Engineer: The binder covers a stretch of loops and the neighbouring helices on an IrrE N-terminal-like domain-containing protein from Butyrivibrio hungatei. It is a nanobody, numbered sequentially along its chain.

The target sequence is: MRDFKVNICGVPHEVVFKDDSFTACETHFGEIKYKECKITLSTGMPPEMEKQTLIHEMVHGFFTHLGYNNLAGDEVLVQSLAQAMAQSFEVKKEL

The starting nanobody is: QVQLQESGGGLVQAGGSLRLSCAASGNTDGLEAMGWYRQAPGKEREFVAGIAFGRIKYADSVKGRFTISRDNAKNTVYLQMNSLKPEDTAVYYCAAWDFLTWLWYWGQGTQVTVSS

In silico complex, binder last:
Amino acid sequence: MRDFKVNICGVPHEVVFKDDSFTACETHFGEIKYKECKITLSTGMPPEMEKQTLIHEMVHGFFTHLGYNNLAGDEVLVQSLAQAMAQSFEVKKEL
Amino acid sequence: QVQLQESGGGLVQAGGSLRLSCAASGNTDGLEAMGWYRQAPGKEREFVAGIAFGRIKYADSVKGRFTISRDNAKNTVYLQMNSLKPEDTAVYYCAAWDFLTWLWYWGQGTQVTVSS
């Protein structure tokens, strides 16, 4: 229904949606899989939280592709940036 | 930074009821998802019930028997367990996801034992 692509440093990533926010071992709402060039988001999030979660995964991608692996691993920083960016920007979505 | 405290476990006969509580303390502003997991001896931990963004999900094995609810004013989530079966015997863990820190928090667990 809502499949689209986002660019991360020139590399298109497929954004797909799954109903898997609660797993057998933990709660999970978003994930970036670099080898597959894919971002998975859970269904059922309010639009603003969906946007934040998408941007959160994109920021992981930004730091990783730009060579800032220490920053890519800092989840608090990544989520802080995602919250700030979600308030000021729209995600460029491509087909 | 977030601490989860379970209570309400115990020994109960098959067909009986228990109500578990999980109180969250610390910096709870980002706790939008809370739920219950359980682990029986010799088995992997499994999802029981969860609330995220006002939406509720149950494992198939507990639908119709267990009810999850949340009191946002008290930062407390509850699990009402009815029609208990020996198969429900497990340590029950409260879990929460913090969207501000992107961290997963667990309680210490509370034992539920259902005798035949």

Analyst: All structures and binding effects here are computed estimates that experiments would have to confirm.

Engineer: Take E32W with F99S. In the binder's CDR1, Glu32 has no steady contact. In CDR3, Phe99 lies against target Phe29 and Met49, and its backbone hydrogen-bonds to target Gln79.

Analyst: Computed binding goes up, and this becomes the running best. Trp32 rests on target Met49 and Gln52, while Ser99 keeps the backbone bond. The new indole plausibly takes over covering Met49, though neither mutation is tested alone.

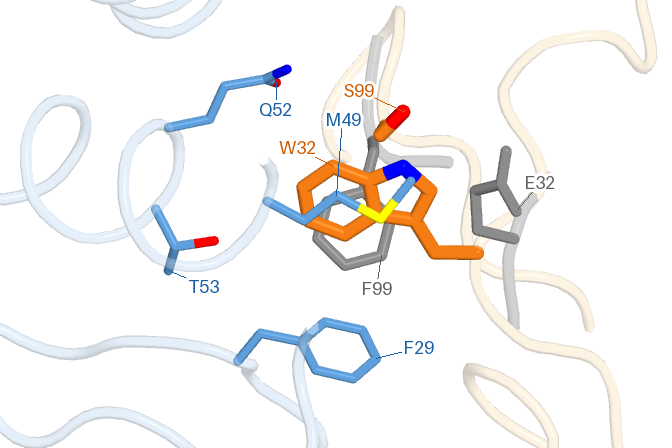
E32W and F99S near target Phe29, Met49, Gln52 and Thr53, with old side chains gray, new ones orange and target residues blue. These views use one predicted model apiece and draw its polar contacts as dashes; the text goes by what most predictions agree on, which may be fewer bonds.

Engineer: What about I51L and L100N? Ile51 in CDR2 grazes target Phe22, and Leu100 in CDR3 grazes target Gln79 and Gln83.

Analyst: Predicted affinity is about the same, so neither is kept. Leu51 stays peripheral, and Asn100 hydrogen-bonds to Gln83. An exposed bond may gain little over bonding to water.

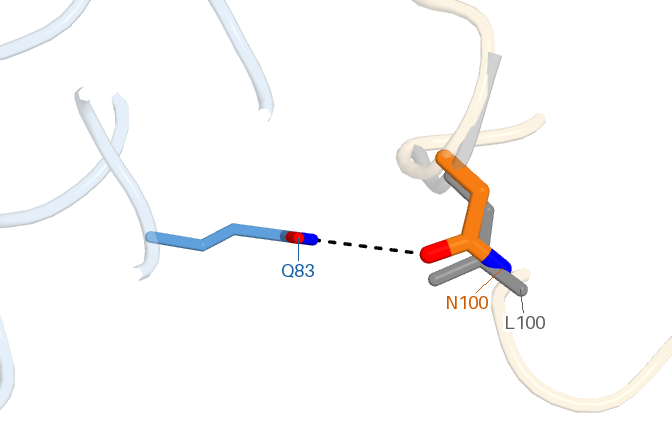
L100N beside target Gln83.

Engineer: And G50T with I51T? Both CDR2 residues only brush target Phe22.

Analyst: Computed binding hardly moves, and the running best stands. Thr50 meets Phe22 and Thr51 makes no steady contact, while binder Ala33 and Phe47 lose that ring. One contact seems to be traded for others.

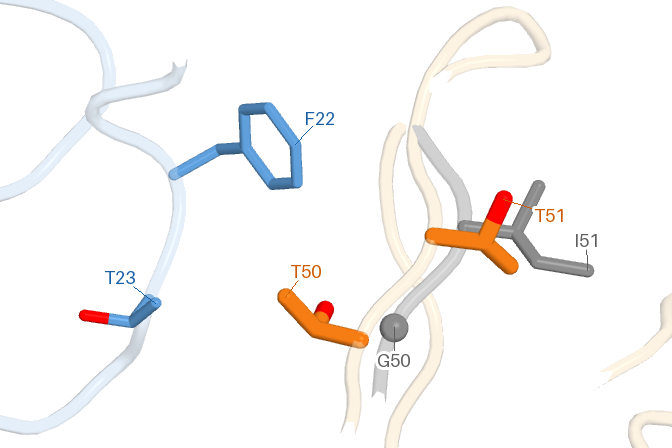
G50T and I51T near target Phe22 and Thr23.

Engineer: How do A33H and W104Y fare? Ala33 in CDR1 touches target Phe22 and Phe29. Trp104 in CDR3 touches target Phe22 and Thr27, and hydrogen-bonds to Thr27's backbone.

Analyst: The variant is predicted to bind far worse, with no reliable placement on the target. Histidine may be too large for alanine's space between the rings, but Tyr104 could contribute too.

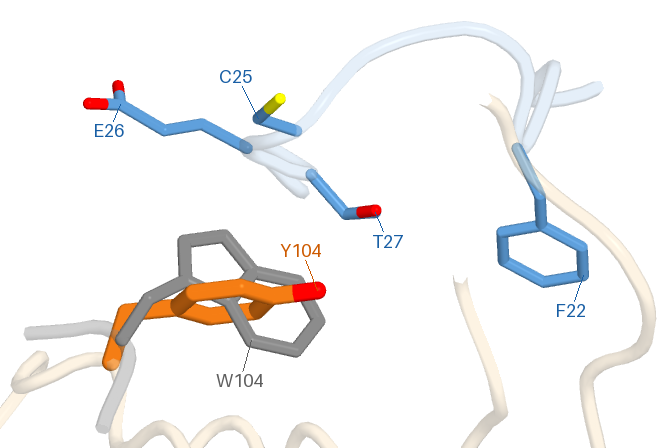
W104Y near target Phe22, Cys25, Glu26 and Thr27.

Engineer: Consider A33N and F53V. Ala33 sits by those same rings, and Phe53 in CDR2 lies against target Phe29, Met45, Pro46 and Met49.

Analyst: Predicted affinity is much lower, and the binding arrangement is uncertain. Valine probably cannot span that hydrophobic patch, and asparagine brings a polar amide to a nonpolar spot.

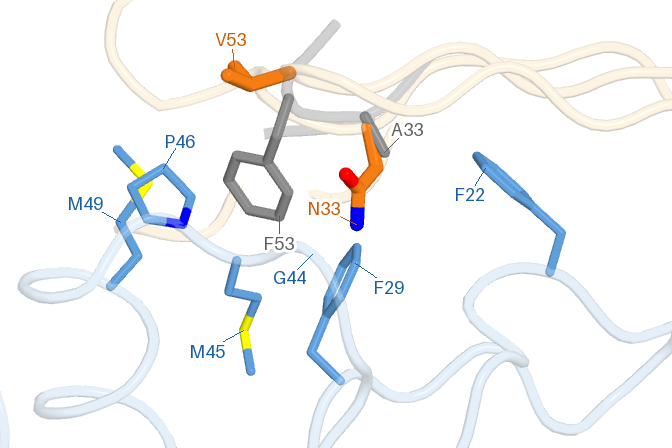
A33N and F53V laid onto the earlier design's pose, near target Phe22, Phe29, Met45, Pro46 and Met49.

Engineer: What do K57R and W97Y do? Lys57 in CDR2 rests on target Phe22, and Trp97 in CDR3 on target Phe29.

Analyst: Computed binding goes down. Arg57 only skims target Asp20 and Phe22. Tyr97 keeps Phe29 and hydrogen-bonds to target His28, while binder Trp104 loses its packing against Thr27. Those loosened contacts may outweigh the new bond.

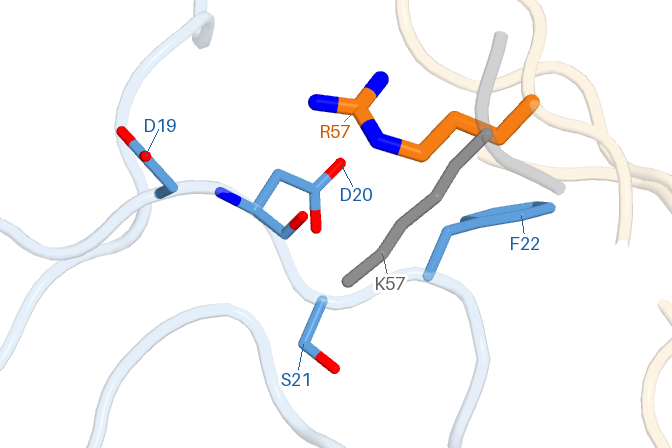
K57R near target Asp19, Asp20, Ser21 and Phe22.

Engineer: Take R55P with W102F. Arg55 in CDR2 touches target Gly44. Trp102 in CDR3 lies against target Thr53, His56, Glu75 and Gln79, hydrogen-bonding to His56.

Analyst: The pair is predicted to bind much worse, and no dependable pose emerges. Phenylalanine lacks the indole NH that can donate a hydrogen bond, and proline may distort CDR2. Either could be responsible.

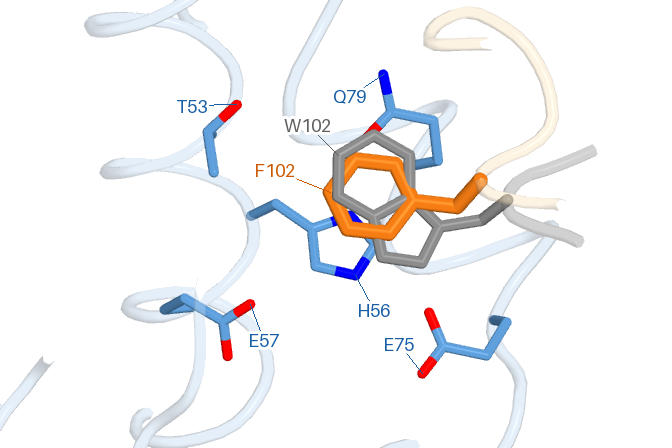
W102F near target Thr53, His56, Glu75 and Gln79.

Engineer: And A52F with W104K? Ala52 in CDR2 touches target Phe22 and Phe29, while Trp104 meets target Phe22 and Thr27.

Analyst: Computed binding goes down sharply, leaving the complex poorly defined. A phenyl ring at 52 may crowd the target's own rings, and the effect of Lys104 cannot be separated from that.

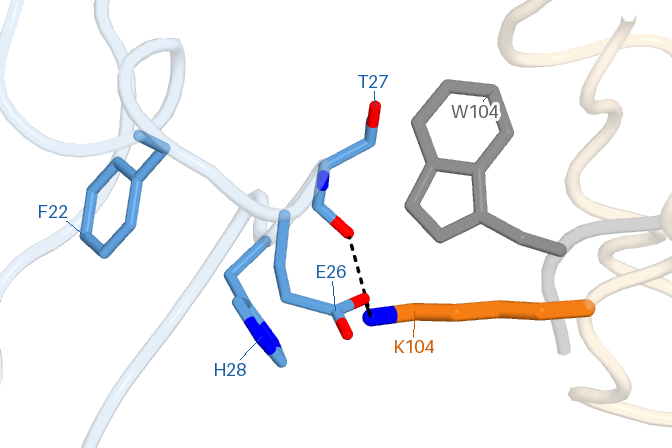
W104K near target Phe22, Glu26, Thr27 and His28.

Engineer: What about R55Y and S99W? Arg55 contacts target Gly44, and Ser99 has the backbone bond to target Gln79.

Analyst: Predicted affinity is far lower, without a trustworthy pose. With binder Trp32 already on target Met49, another indole nearby may lack room, although losing Arg55 might also matter.

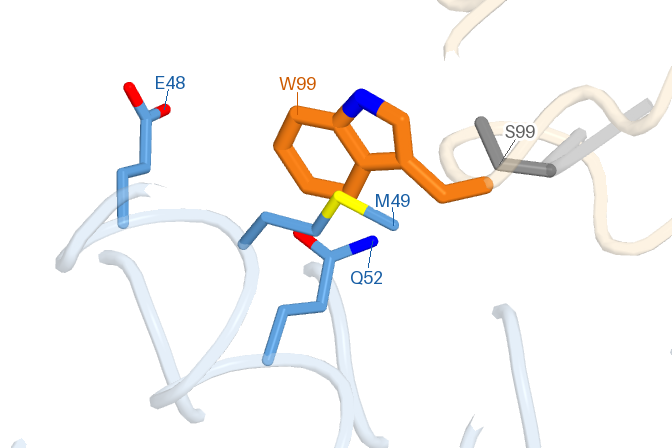
S99W near target Glu48, Met49 and Gln52.

Engineer: How about W32M and G50I? Trp32 covers target Met49 and Gln52, and Gly50 lightly touches target Phe22.

Analyst: This one is predicted to bind worse. Neither new side chain finds a steady contact, and binder Ala33 and Trp104 lose Phe22. Flexible methionine seems a poor substitute for a broad ring, and isoleucine may disturb the fit around Phe22.

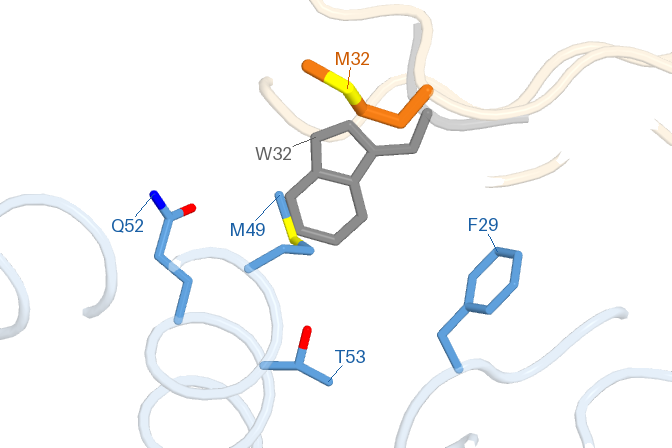
W32M near target Phe29, Met49, Gln52 and Thr53.

Engineer: Consider F53G with K57I. Phe53 fills the target patch around Met45 and Pro46, and Lys57 lies along target Phe22.

Analyst: Computed binding goes down steeply, and the nanobody has no clear placement. Glycine offers no side chain to cover the patch, a likely cost whatever Ile57 does.

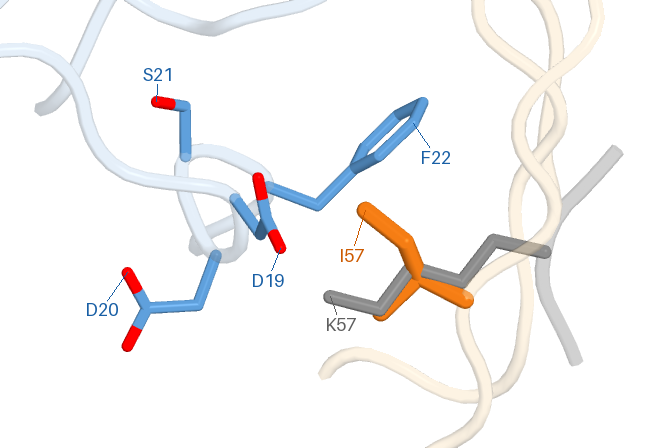
K57I near target Asp19, Asp20, Ser21 and Phe22.

Engineer: And A33F with F53E? Ala33 and Phe53 both touch target Phe29, with Ala33 also on Phe22 and Phe53 on the Met45 patch.

Analyst: Predicted affinity is lower, and the nanobody docks differently. Phe33 contacts Phe29, while Glu53 has no steady partner. A charge suits that greasy patch poorly, and the added bulk at 33 may encourage the shift.

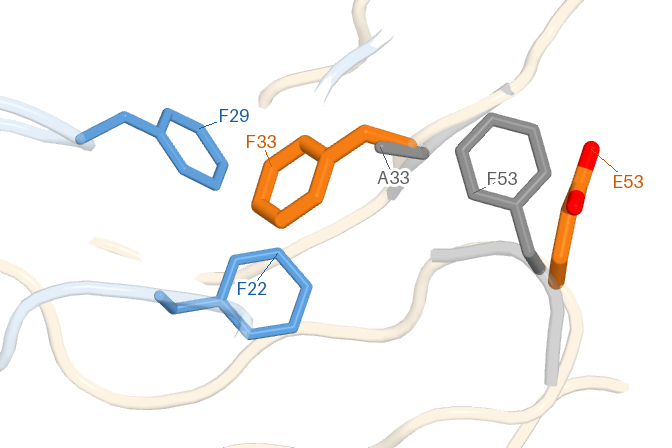
A33F and F53E near target Phe22 and Phe29, with the old binder laid onto the new pose.

Engineer: What happens with W32Y and A33R? Trp32 rests on target Met49 and Gln52, and Ala33 on target Phe22 and Phe29.

Analyst: It is predicted to bind far worse, with no convincing pose. Long, charged arginine looks ill suited to alanine's niche, and tyrosine offers less surface than tryptophan.

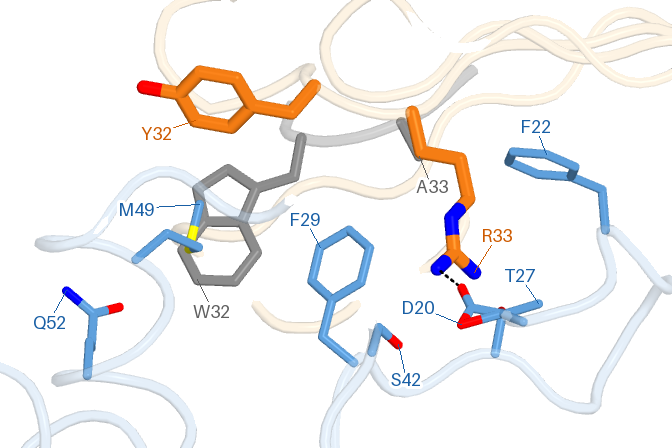
W32Y and A33R near target Phe22, Phe29, Met49 and Gln52.

Engineer: Take F53L and W104N. Phe53 spans the target patch from Phe29 to Met49, and Trp104 contacts target Phe22 and Thr27.

Analyst: Computed binding goes down a long way, and the pose is unresolved. Leucine is hydrophobic but may lack the ring's flat reach. Asn104 may share the blame.

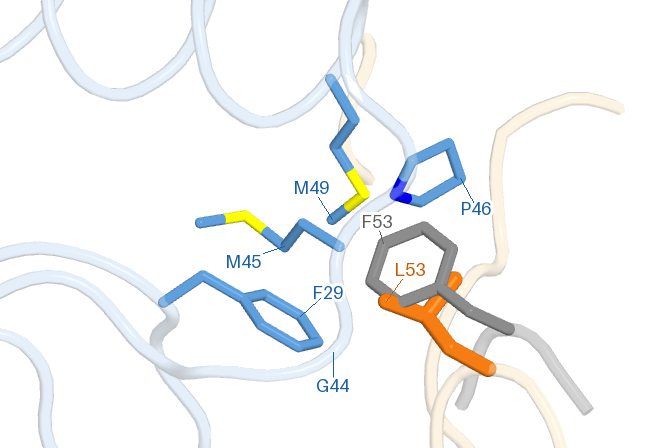
F53L near target Phe29, Met45, Pro46 and Met49.

Engineer: What about I51T with S99T? Ile51 skims target Phe22, and Ser99's backbone bonds to target Gln79.

Analyst: Predicted affinity is lower. Thr51 still skims Phe22, but Thr99 loses the bond and only brushes target Gln79 and Gln83. Since I51T appeared earlier in a neutral variant, branching at 99 is the likelier cause, perhaps by shifting the backbone.

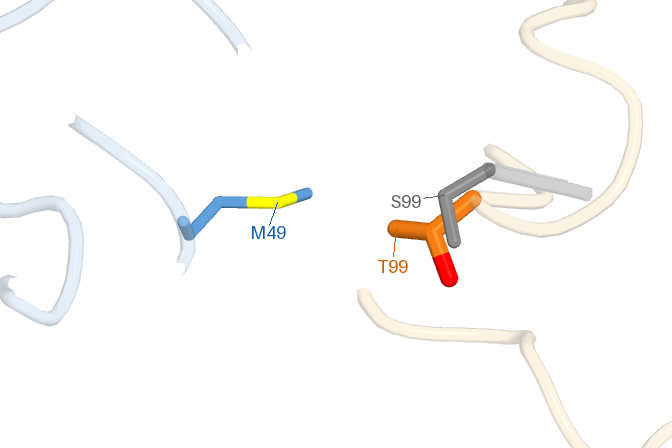
S99T near target Met49.

Engineer: And W32E with W102Y? Trp32 covers target Met49 and Gln52, and Trp102 sits against the target helices, bonded to His56.

Analyst: The variant is predicted to bind much worse, and its position is uncertain. Glu32 restores a residue that made no steady contact at the start, and tyrosine may not reproduce the indole's shape or bonding geometry.

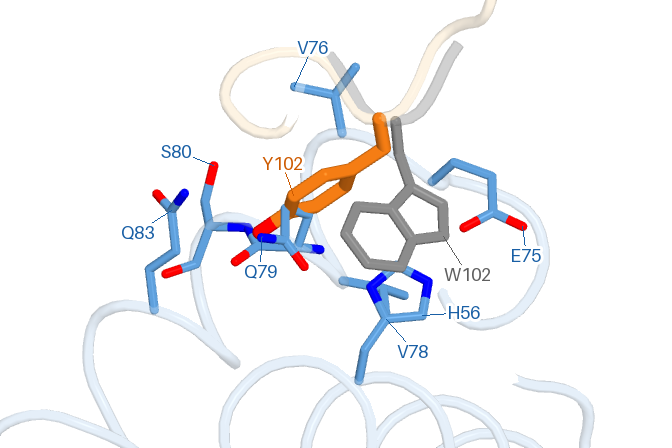
W102Y laid onto the earlier design's pose, near target His56, Glu75, Val76 and Gln79.

Engineer: How do A52S and W97F fare? Ala52 touches target Phe22 and Phe29, and Trp97 touches Phe29.

Analyst: Computed binding goes up, and both mutations join the running best. Ser52 contacts Phe22, and Phe97 stays on Phe29. Serine remains small and phenylalanine remains aromatic, which may preserve the fit, but the contacts do not explain the gain.

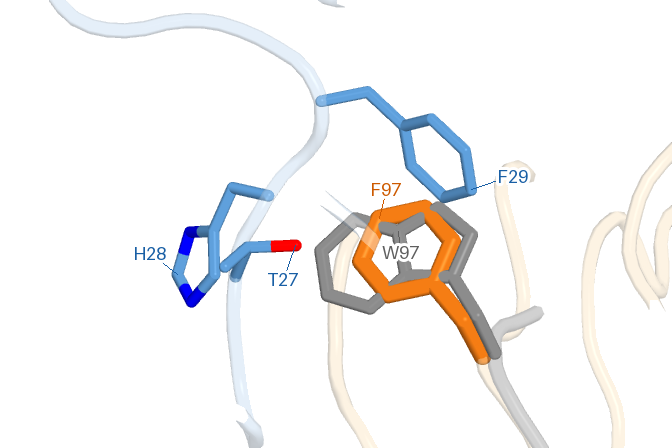
W97F near target Thr27, His28 and Phe29.

Engineer: Consider L100K and W104Q. Leu100 grazes target Gln79 and Gln83, and Trp104 now lies against target Phe22 and Glu26.

Analyst: Predicted affinity is higher, making this the running best. Lys100 only brushes Gln79. Gln104 meets target Glu26 and Thr27 and hydrogen-bonds to Thr27, while the binder's framework Tyr37 gains contacts with target Ala24 and Glu26, including a bond to Glu26's backbone. Glutamine may suit this polar loop, though it is not isolated, and the earlier losses with tyrosine, lysine and asparagine here all involved other mutations.

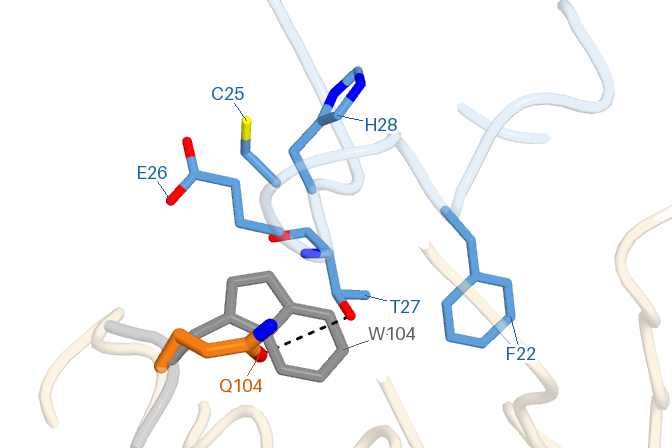
W104Q near target Phe22, Cys25, Glu26, Thr27 and His28.

Engineer: What about G50N with F53V? Gly50 skims target Phe22, and Phe53 still covers target Phe29, Met45, Pro46 and Met49.

Analyst: Computed binding goes down sharply. Asn50 remains marginal, and Val53 merely grazes Pro46. Binder Trp32 also loses Gln52, and Ala33 loses Phe22. Uncovering the hydrophobic patch is the likely cost, in line with every other replacement of Phe53.

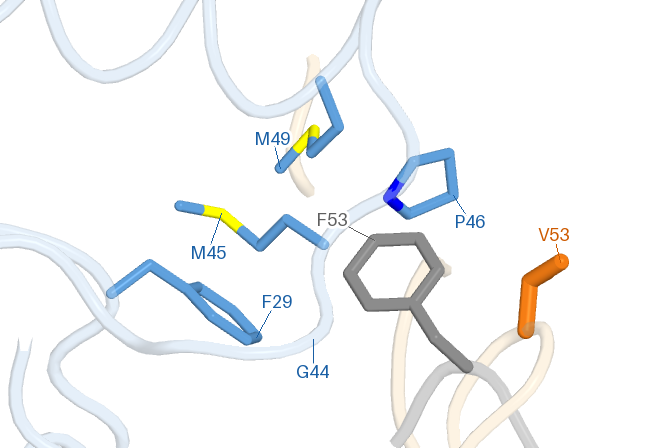
F53V near target Phe29, Met45, Pro46 and Met49.

Engineer: Which design comes out best overall?

Analyst: The one carrying E32W, A52S, W97F, F99S, L100K and W104Q. It is predicted to bind far better than the start, with moderate confidence in its modelled interface.

Its sequence is: QVQLQESGGGLVQAGGSLRLSCAASGNTDGLWAMGWYRQAPGKEREFVAGISFGRIKYADSVKGRFTISRDNAKNTVYLQMNSLKPEDTAVYYCAAFDSKTWLQYWGQGTQVTVSS

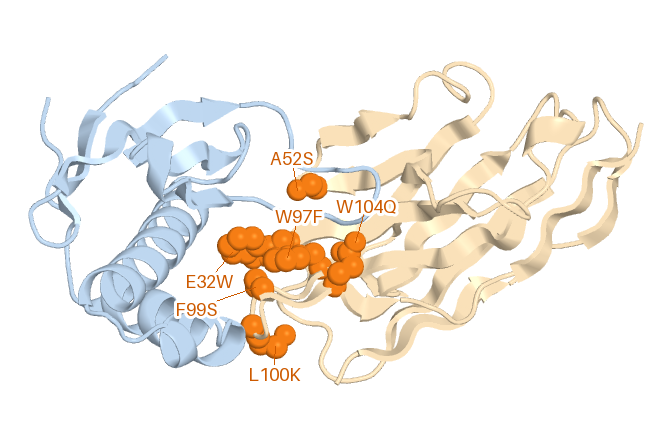
The whole final complex, with the target pale blue, the binder pale orange and side chains that differ from the start as orange spheres.

Engineer: So what does this target want from a binder?

Analyst: The predictions favor aromatic cover over the target's Phe29, Met45, Pro46 and Met49, shared among binder Trp32, Phe53 and Phe97. They also favor Trp102 against the helices, bonded to target His56. Beside target Phe22 and Phe29, small residues fit best, namely binder Ala33 and Ser52, with Phe47 and Lys57 also resting on Phe22.

Polar contacts complete the interface. Binder Tyr37 bonds to the backbone of target Thr23 and Glu26, Gln104 to target Thr27, and Ser99's backbone to target Gln79. Binder positions 51 and 100 are peripheral and look more tolerant.

The predictions argue against bulk at binder positions 33 and 52, larger or branched replacements for Ser99, and giving up Trp32, Phe53 or Trp102. Because the mutations all come in pairs, each of these preferences remains an inference.